Single and paired swaps in a nanobody against NlpE from Bizionia arctica

The target is the copper resistance protein NlpE from the bacterium Bizionia arctica, and the sequence used may be only one domain of it. NlpE proteins are lipoprotein relatives best known from Escherichia coli, where NlpE is tied to the sensing of envelope stress.

Target sequence: MLIGILFISCDKNDDEPSDCGCNSETNYTITETDSLIGKIYYRSQNSTYNNLYSIIYKEVQYSNSSTFMIVCNEDFLNNEFEDIKNSGESVEVKFSGDLKSICEKPNGPADISYYRIILTSIERL

The binder is a nanobody, a single antibody domain that reaches its target through three loops, CDR1 to CDR3. Numbering is sequential along each chain.

Starting binder sequence: QVQLQESGGGSVQAGGSLKLSCAASGRTLSTYAVGWFRQAPGQDREFVATIDRFEGTDYADSVKGRFTISRDNAKNTGYLQMNSLKPEDTAVYYCAAWTPRSGGDRNSADYWGQGTQVTVSS

Co-folded model of the target and the binder:
Amino acid sequence: MLIGILFISCDKNDDEPSDCGCNSETNYTITETDSLIGKIYYRSQNSTYNNLYSIIYKEVQYSNSSTFMIVCNEDFLNNEFEDIKNSGESVEVKFSGDLKSICEKPNGPADISYYRIILTSIERL
Amino acid sequence: QVQLQESGGGSVQAGGSLKLSCAASGRTLSTYAVGWFRQAPGQDREFVATIDRFEGTDYADSVKGRFTISRDNAKNTGYLQMNSLKPEDTAVYYCAAWTPRSGGDRNSADYWGQGTQVTVSS
Repeated sequence: MLIGILFISCDKNDDEPSDCGCNSETNYTITETDSLIGKIYYRSQNSTYNNLYSIIYKEVQYSNSSTFMIVCNEDFLNNEFEDIKNSGESVEVKFSGDLKSICEKPNGPADISYYRIILTSIERL
Repeated sequence: QVQLQESGGGSVQAGGSLKLSCAASGRTLSTYAVGWFRQAPGQDREFVATIDRFEGTDYADSVKGRFTISRDNAKNTGYLQMNSLKPEDTAVYYCAAWTPRSGGDRNSADYWGQGTQVTVSS
């Protein structure tokens, strides 16, 4: 007579995607083949999302609007941008990544669009 | 390369609304900025609105709050919703597209549609 004991684990998966932020669905993908050029800077003081890197992108210079992409995966930068963190300067980068919806729009000009970005490549120019 | 075809023009009374469409063929619009311009008889072509690939928008002061530009990349189409129309909005409306590049001028779009007439009567 064999008696089997079945143990069932009731672990629930807590990794459901959020409606916004770095764990949300991707709105746009910038592929490495079609990398874009923007300016990376460090956000400091008096701003929502302080102490994070962000990339400013402007597709065509005729427009007054700009797109700010607040970096999600800052470990990807491998400390290669510590100099601009301290100086407050910005530098040109060639980059690719996945854009996610922002949860809370920072205070600022109405002409600025915000996203979060998970970088897949970045190169200082 | 890309061909742009406007539609949705016509005649309306002042205070009315129209929605213009700009259907693209040949290539997908997903990597282009899209815009609208207009030209009344005897006047220079004037900027109306633009939308970039990430849906950032810009508007001429004369249409802010009344016009809304949008895009649907799945349908390869741009749109201009025009509300609270005035007789001075009467013009031929042109769709335009820009390839990604630095240093572009509003009046130097890479591709243009043939235009669609909008007439607003008082």

The site has two characters. One part is a greasy patch on the strands, built from Tyr28, Ile30, Leu36, Tyr57, Met69, Leu99 and Tyr115. The other is a more polar loop running from Lys58 to Ser65, with the negative Glu59 near its start. In the starting design, binder Phe54 in CDR2 fills the greasy patch, its neighbor Arg53 pairs with Glu59, and Asp58 reaches Asn64. CDR3 adds little beyond Trp98 resting on Val60. Structures and binding effects alike are computed here; they are plausible, but nothing has been measured.

1. The first mutant has two swaps, phenylalanine 54 to leucine in CDR2 and arginine 106 to serine in CDR3. Phe54 covers seven residues of the greasy patch, and its backbone hydrogen-bonds to target Tyr115. Arg106 only grazes Tyr62. Predicted summary for the pair: a setback, so the starting binder remains the best design so far. The model settles on no reliable placement for either new side chain. Leucine is greasy but smaller and not aromatic, which may leave the patch less well filled, though the pair cannot be split.

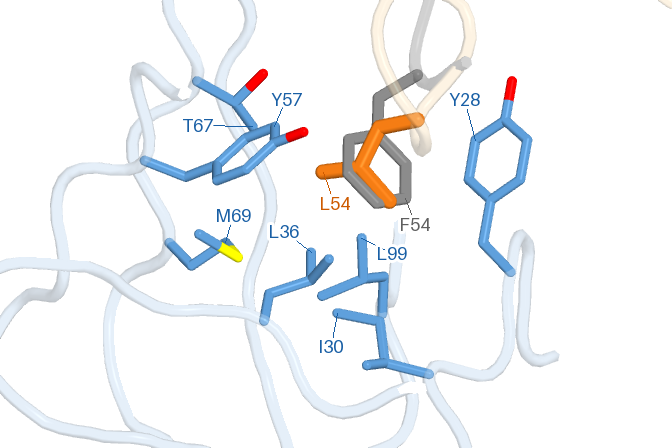
The phenylalanine 54 to leucine swap, with the old side chain in gray, the new one in orange, and target residues Tyr28, Ile30, Leu36, Tyr57, Thr67, Met69 and Leu99 in blue. These views use one predicted model apiece and draw its polar contacts as dashes; the description keeps to bonds found in a majority of the models.

2. Next comes aspartate 58 to asparagine, at the far end of CDR2. The Asp58 side chain hydrogen-bonds to the backbone of target Asn64 and rests against that residue. The asparagine 58 variant binds the target worse, probably, and is not carried forward. Its new contacts cannot be read with confidence. Asparagine is nearly the same size but uncharged, so the negative charge itself may matter here.

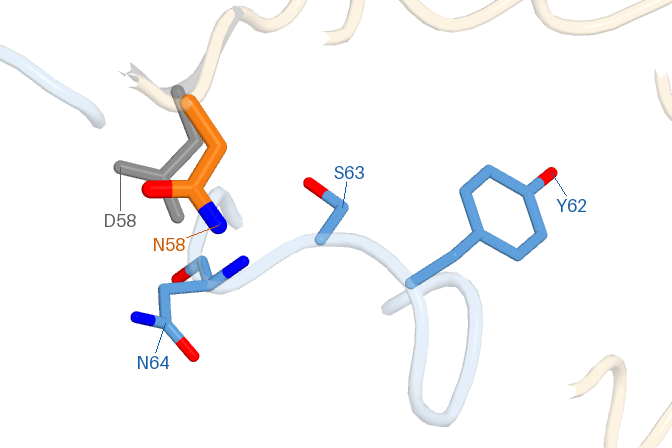
The aspartate 58 to asparagine swap beside target residues Tyr62, Ser63 and Asn64.

3. This mutant returns to position 54 with phenylalanine 54 to tyrosine alone. The ring being replaced sits among Tyr28, Ile30, Leu36, Tyr57, Met69, Leu99 and Tyr115 of the target. The binder bearing tyrosine 54 is predicted to engage the target less tightly than the best design so far, which stays as it was. The modelled pose is too uncertain to show what tyrosine touches. It keeps the aromatic ring but adds a polar hydroxyl, which probably suits a greasy patch poorly.

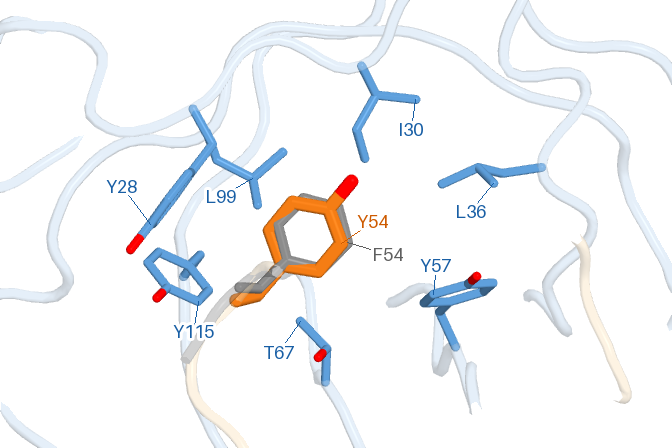
The phenylalanine 54 to tyrosine swap, with target residues Tyr28, Ile30, Leu36, Tyr57, Thr67, Leu99 and Tyr115.

4. Two CDR2 swaps come together here, threonine 50 to isoleucine and arginine 53 to glutamate. Thr50 makes only slight contact with target Ser63. Arg53 does more: it forms a salt bridge with Glu59, lies against Leu36, and hydrogen-bonds to Glu59 through its backbone. Predicted summary for the pair: a setback, and neither swap is kept. No dependable contacts emerge for the new residues. Glutamate 53 would set a negative charge near the target's own Glu59, a likely source of repulsion, but the share owed to isoleucine 50 is unknown.

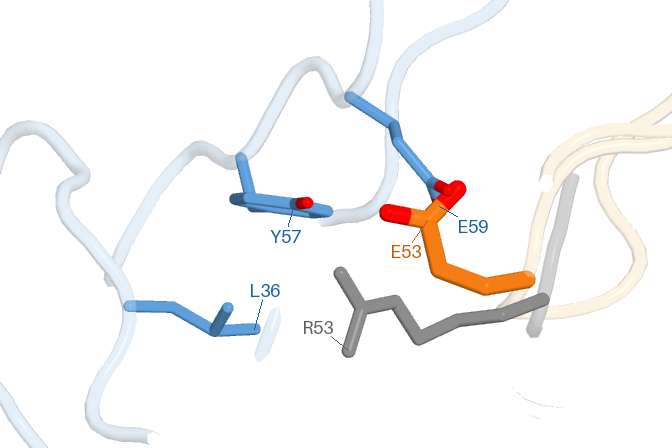
The arginine 53 to glutamate swap, laid onto the earlier design's pose, with target residues Leu36, Tyr57 and Glu59.

5. Aspartate 58 changes again, this time to threonine. As before, the residue being replaced hydrogen-bonds to the backbone of Asn64 and packs beside it. The threonine 58 variant binds the target worse, probably, and the starting binder is still the best design so far. The computed pose is not firm enough to list new contacts. Threonine is polar but has no charge, so the result fits the idea that aspartate's negative charge is useful.

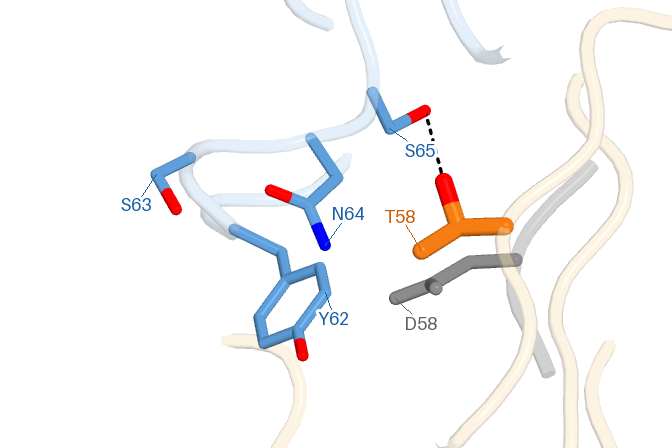
The aspartate 58 to threonine swap, with target residues Tyr62, Ser63, Asn64 and Ser65.

6. The next mutant changes two neighboring glycines in CDR3, glycine 103 to arginine and glycine 104 to isoleucine. With no side chains, they offer the target little: Gly103 brushes Gln61, and Gly104 brushes Val60 and Gln61. The binder bearing both swaps is predicted to engage the target more tightly than the best design so far, and takes over that role. Arg103 now forms a salt bridge with target Glu92. Ile104 lies on Glu59 and Val60, and its backbone pairs with those of Glu59 and Gln61. The Ser102 side chain also gains a hydrogen bond to the backbone of Ser35, while Ala33 loses its backbone bond to Glu59 and Trp98 its contact with Val60. The added charge and greasy surface probably help, but the two swaps are not separated.

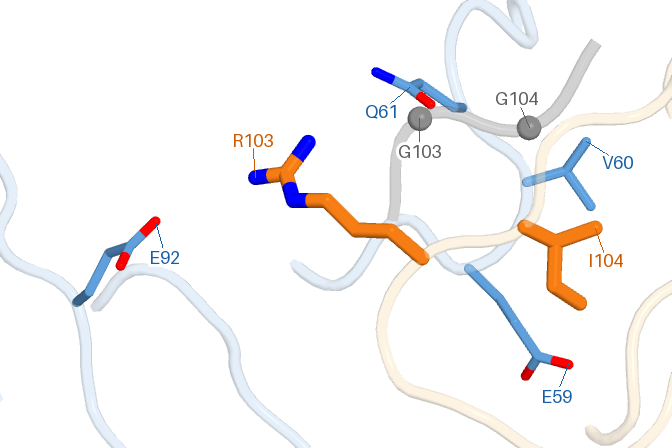
The glycine 103 to arginine and glycine 104 to isoleucine swaps, with target residues Glu59, Val60, Gln61 and Glu92.

7. On this new background, phenylalanine 54 goes to isoleucine. Phe54 still covers the same seven residues of the greasy patch and keeps its backbone hydrogen bond to Tyr115. Predicted summary for isoleucine 54: a large setback, and phenylalanine stays. Where isoleucine would sit is unclear in the model. It is greasy, yet smaller than phenylalanine and without a ring, so grease alone does not seem to be enough.

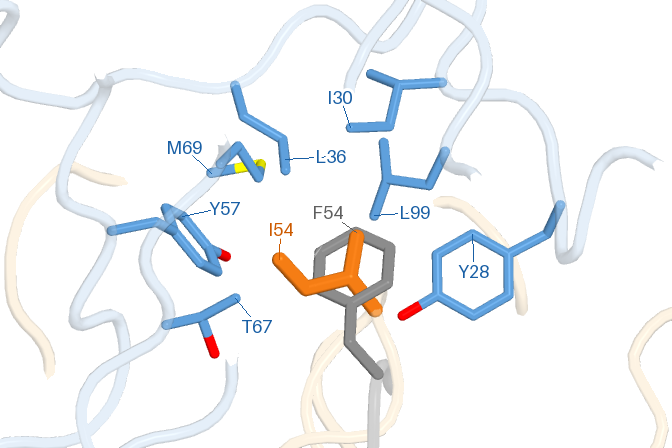
The phenylalanine 54 to isoleucine swap, with target residues Tyr28, Ile30, Leu36, Tyr57, Thr67, Met69 and Leu99.

8. Here aspartate 58 becomes glutamate. In the best design so far, Asp58 touches Ser63 and Asn64 and hydrogen-bonds to Asn64 at both its backbone and its side chain. The glutamate 58 variant binds the target much worse, probably, and is dropped. Its contacts are not modelled reliably. Glutamate keeps the negative charge but is longer, which suggests that size counts at this position as well as charge.

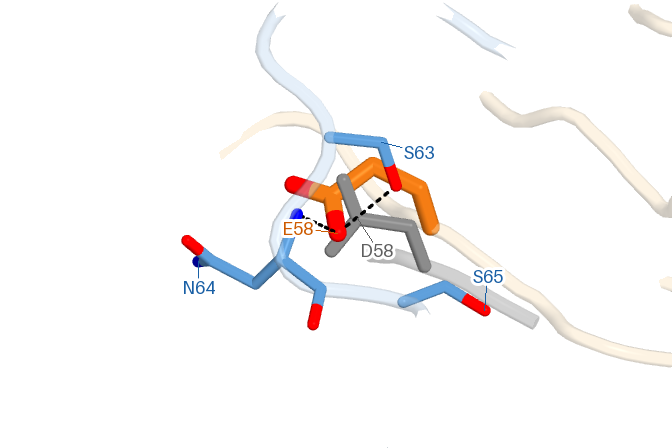
The aspartate 58 to glutamate swap, with target residues Ser63, Asn64 and Ser65.

9. Two swaps come next, aspartate 58 to arginine in CDR2 and aspartate 105 to asparagine in CDR3. Asp58 has the Ser63 and Asn64 contacts just described, while Asp105 scarcely meets Gln61. The binder bearing both is predicted to engage the target far less tightly than the best design so far, which is unchanged. Neither new residue has a trustworthy placement. Arginine 58 is larger and reverses the charge, a plausible cause, but asparagine 105 could contribute too.

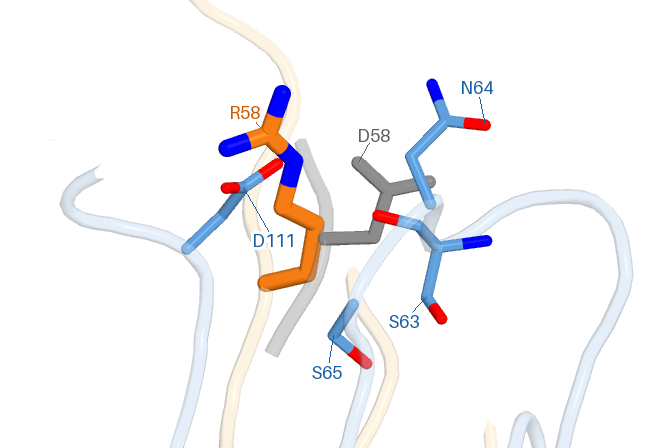
The aspartate 58 to arginine swap, with target residues Ser63, Asn64, Ser65 and Asp111.

10. This mutant pairs alanine 33 to tyrosine in CDR1 with arginine 103 to histidine in CDR3. Ala33 now has only a light contact with Glu59, and Arg103 holds its salt bridge to Glu92. Predicted summary for the pair: a large setback, with both swaps left behind. The model gives no clear picture of the new contacts. Histidine is shorter than arginine and usually carries less positive charge, so it may pair poorly with Glu92, but the bulky tyrosine 33 may equally be to blame.

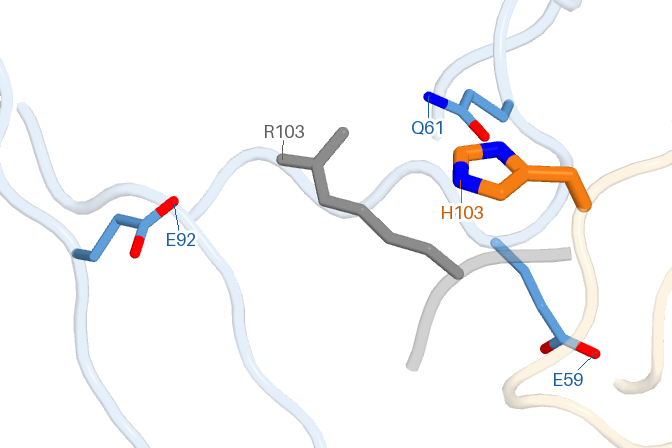
The arginine 103 to histidine swap, laid onto the earlier design's pose, with target residues Glu59, Gln61 and Glu92.

11. Aspartate 105, in CDR3, is now changed to tyrosine on its own. Asp105 has no more than a slight touch on Gln61. The tyrosine 105 variant binds the target much better, probably, and becomes the best design so far. Tyr105 packs against Gln61 and Tyr62. In exchange, Asp58 loses its contacts with Asn64, and Ser102 its hydrogen bond to Ser35. The broad aromatic side chain offers far more contact surface than aspartate, which may outweigh those losses.

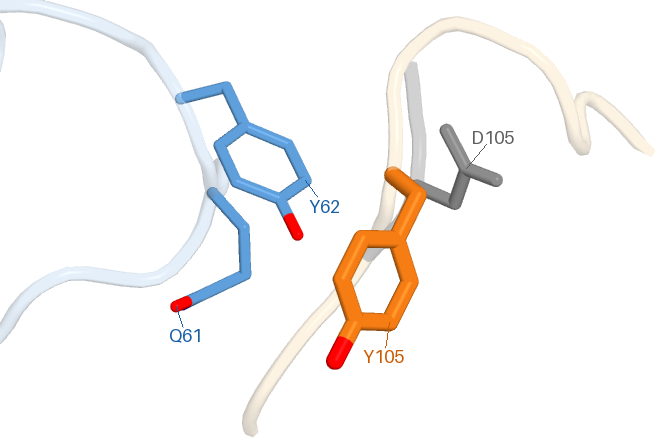
The aspartate 105 to tyrosine swap, with target residues Gln61 and Tyr62.

12. Next door, arginine 106 goes to lysine. Arg106 makes only glancing contacts, with Val60, Tyr62 and Ser63. The binder bearing lysine 106 is predicted to engage the target far less tightly than the best design so far, and arginine is retained. Lys106 packs on Tyr62, and Asp58 regains its contact and hydrogen bond with Asn64. However, binder Glu55 loses a hydrogen bond to Tyr28, Arg103 its contact with Gln61, and Ile104 its backbone bond with Glu59. The positive charge is preserved, so charge cannot explain the drop; the losses elsewhere may.

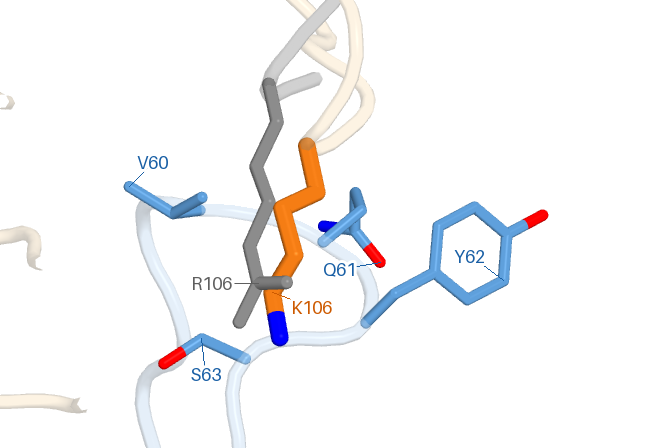
The arginine 106 to lysine swap, with target residues Val60, Gln61, Tyr62 and Ser63.

13. The same residue is now swapped from arginine 106 to phenylalanine. The starting point is again those light touches on Val60, Tyr62 and Ser63. Predicted summary for phenylalanine 106: a large setback, so the swap is not kept. The new ring cannot be placed with confidence. Phenylalanine gives up arginine's charge and polarity, which may suit this polar loop less well, though the old contacts are too slight to account for so large an effect.

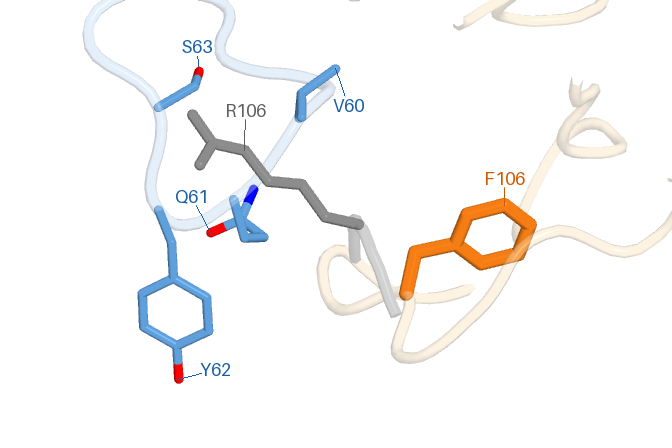
The arginine 106 to phenylalanine swap, laid onto the earlier design's pose, with target residues Val60, Gln61, Tyr62 and Ser63.

14. Attention moves to CDR1, with tyrosine 32 to arginine. Tyr32 has no lasting contact with the target. The arginine 32 variant binds the target better, probably, and becomes the best design so far. Arg32 itself just skims Glu59. Nearby, the Arg53 backbone gains a hydrogen bond to Glu59, while Asp52 comes close to that same residue, an approach of like charges that should not help. A new positive charge near Glu59 may be favorable, but the contacts explain the gain only in part.

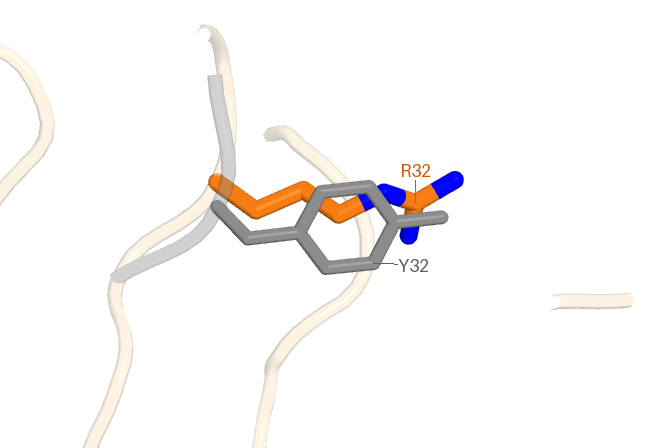
The tyrosine 32 to arginine swap, with no target residue close enough to be drawn.

15. Two swaps are combined here, phenylalanine 54 to methionine and serine 102 to isoleucine. Phe54 fills the greasy patch as before. The Ser102 side chain now hydrogen-bonds to the backbone of target Ile37 and rests on that residue. The binder bearing both is predicted to engage the target far less tightly than the best design so far, which stands. Neither replacement has a settled position. Methionine lacks the aromatic ring and isoleucine cannot make serine's side-chain hydrogen bond; either loss could matter, and the pair does not say which.

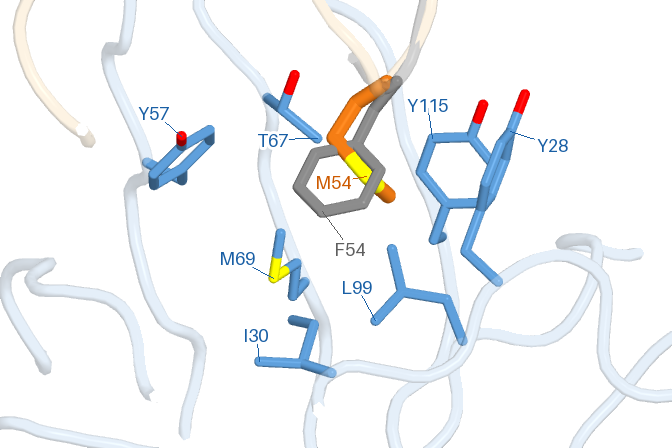
The phenylalanine 54 to methionine swap, laid onto the earlier design's pose, with target residues Tyr28, Ile30, Tyr57, Thr67, Met69, Leu99 and Tyr115.

16. Arginine 53 is trimmed to alanine. Arg53 has its salt bridge to Glu59, its contact with Leu36, and a backbone hydrogen bond to Glu59. Predicted summary for alanine 53: a large setback, and arginine stays. The backbone bond to Glu59 survives, while the salt bridge and the Leu36 contact vanish. Because only the side chain is cut back, the likely reason is the loss of arginine's charge and reach.

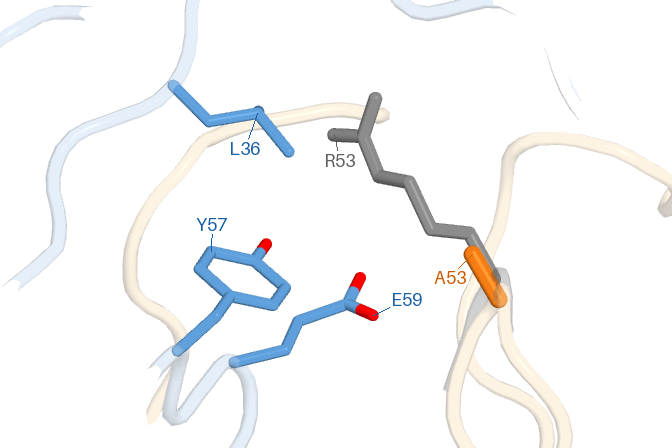
The arginine 53 to alanine swap, with target residues Leu36, Tyr57 and Glu59.

17. In CDR3, arginine 103 reverts to glycine, the residue found there at the start. In the best design so far, Arg103 lies against Gln61 and no longer has its earlier salt bridge to Glu92. The glycine 103 variant binds the target much worse, probably, and is set aside. Gly103 gains a backbone-to-backbone hydrogen bond with Glu59 but has no side chain to cover Gln61. That lost contact, along with the lost positive charge, probably costs more than the new bond returns.

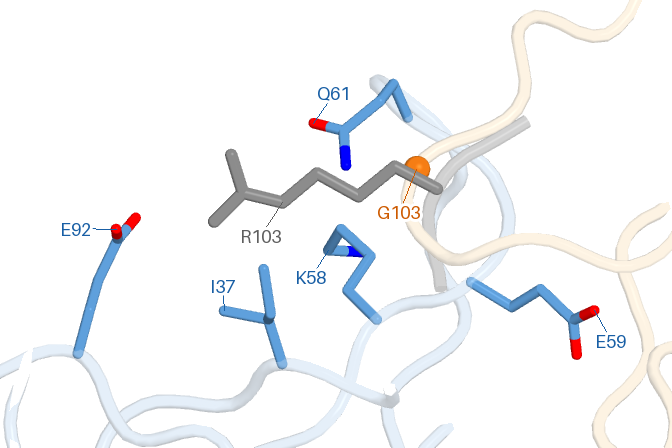
The arginine 103 to glycine swap, with target residues Ile37, Lys58, Glu59, Gln61 and Glu92.

18. Threonine 57, in CDR2, is swapped for valine. Thr57 meets target Ser65 only lightly. The binder bearing valine 57 is predicted to engage the target about as tightly as the best design so far, which is kept without the swap. The backbone at Val57 now hydrogen-bonds to Ser65. The two side chains are similar in size, and the light contact suggests that this position carries little of the binding.

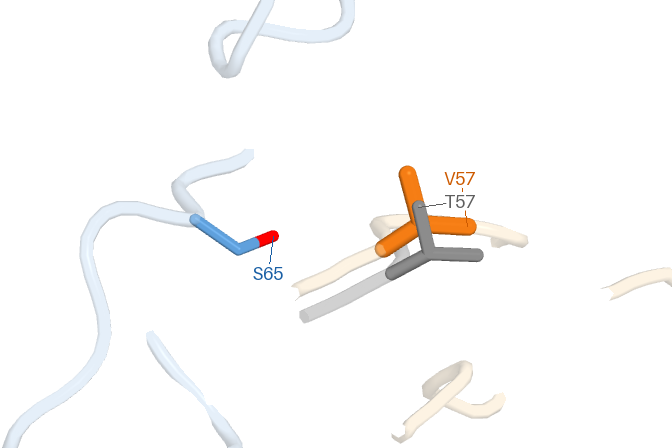
The threonine 57 to valine swap, with target residue Ser65.

The overall best is therefore the mutant that introduced arginine 32, which also carries arginine 103, isoleucine 104 and tyrosine 105. It is predicted to bind far better than the starting design.

Final binder sequence: QVQLQESGGGSVQAGGSLKLSCAASGRTLSTRAVGWFRQAPGQDREFVATIDRFEGTDYADSVKGRFTISRDNAKNTGYLQMNSLKPEDTAVYYCAAWTPRSRIYRNSADYWGQGTQVTVSS

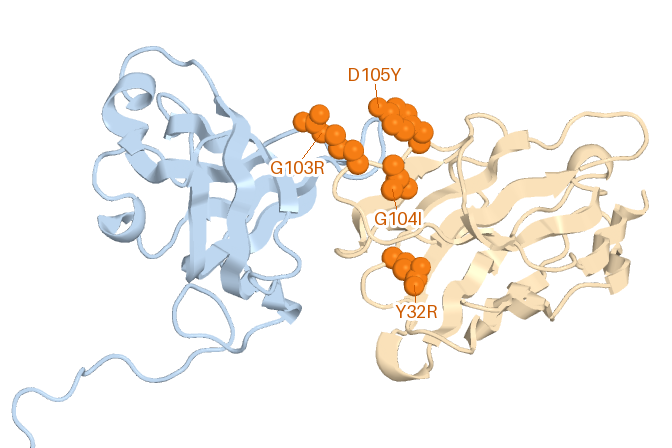
The whole final complex, with the target in pale blue, the binder in pale orange, and the side chains that differ from the start shown as orange spheres.

What does this target want from a binder? The predictions favor a large, purely greasy aromatic side chain at position 54, set into the patch around Tyr28, Tyr57 and Leu99. Tyrosine and isoleucine each fare worse there alone; leucine and methionine also do so, though only alongside other swaps. Next to it, position 53 wants a long, positive side chain for Glu59 and Leu36. Trimming it to alanine is costly, and the reversed charge fails too, in a pair.

Position 58 favors the short, negative aspartate over every replacement tried. Those tests all came before tyrosine 105, however, and in the final model Asp58 touches only Ser63, so its present importance is less certain.

In CDR3, the predictions favor side chains that cover the loop from Glu59 to Tyr62: arginine at 103, isoleucine at 104 and tyrosine at 105. Arginine 103 and tyrosine 105 are each supported by a swap made alone, whereas isoleucine 104 was never tested apart from its neighbor. Arginine is also favored at 106, where both lysine and phenylalanine do much worse, for reasons its light contacts do not reveal. Serine 102 has a useful-looking hydrogen bond to Ile37, but its value was not isolated. In CDR1, a positive residue at 32 is favored near Glu59.

The things to avoid are polar groups or undersized side chains in the greasy patch, negative charge facing Glu59 from position 53, and bare glycine where CDR3 could cover the loop. Position 57 looks tolerant, at least of valine.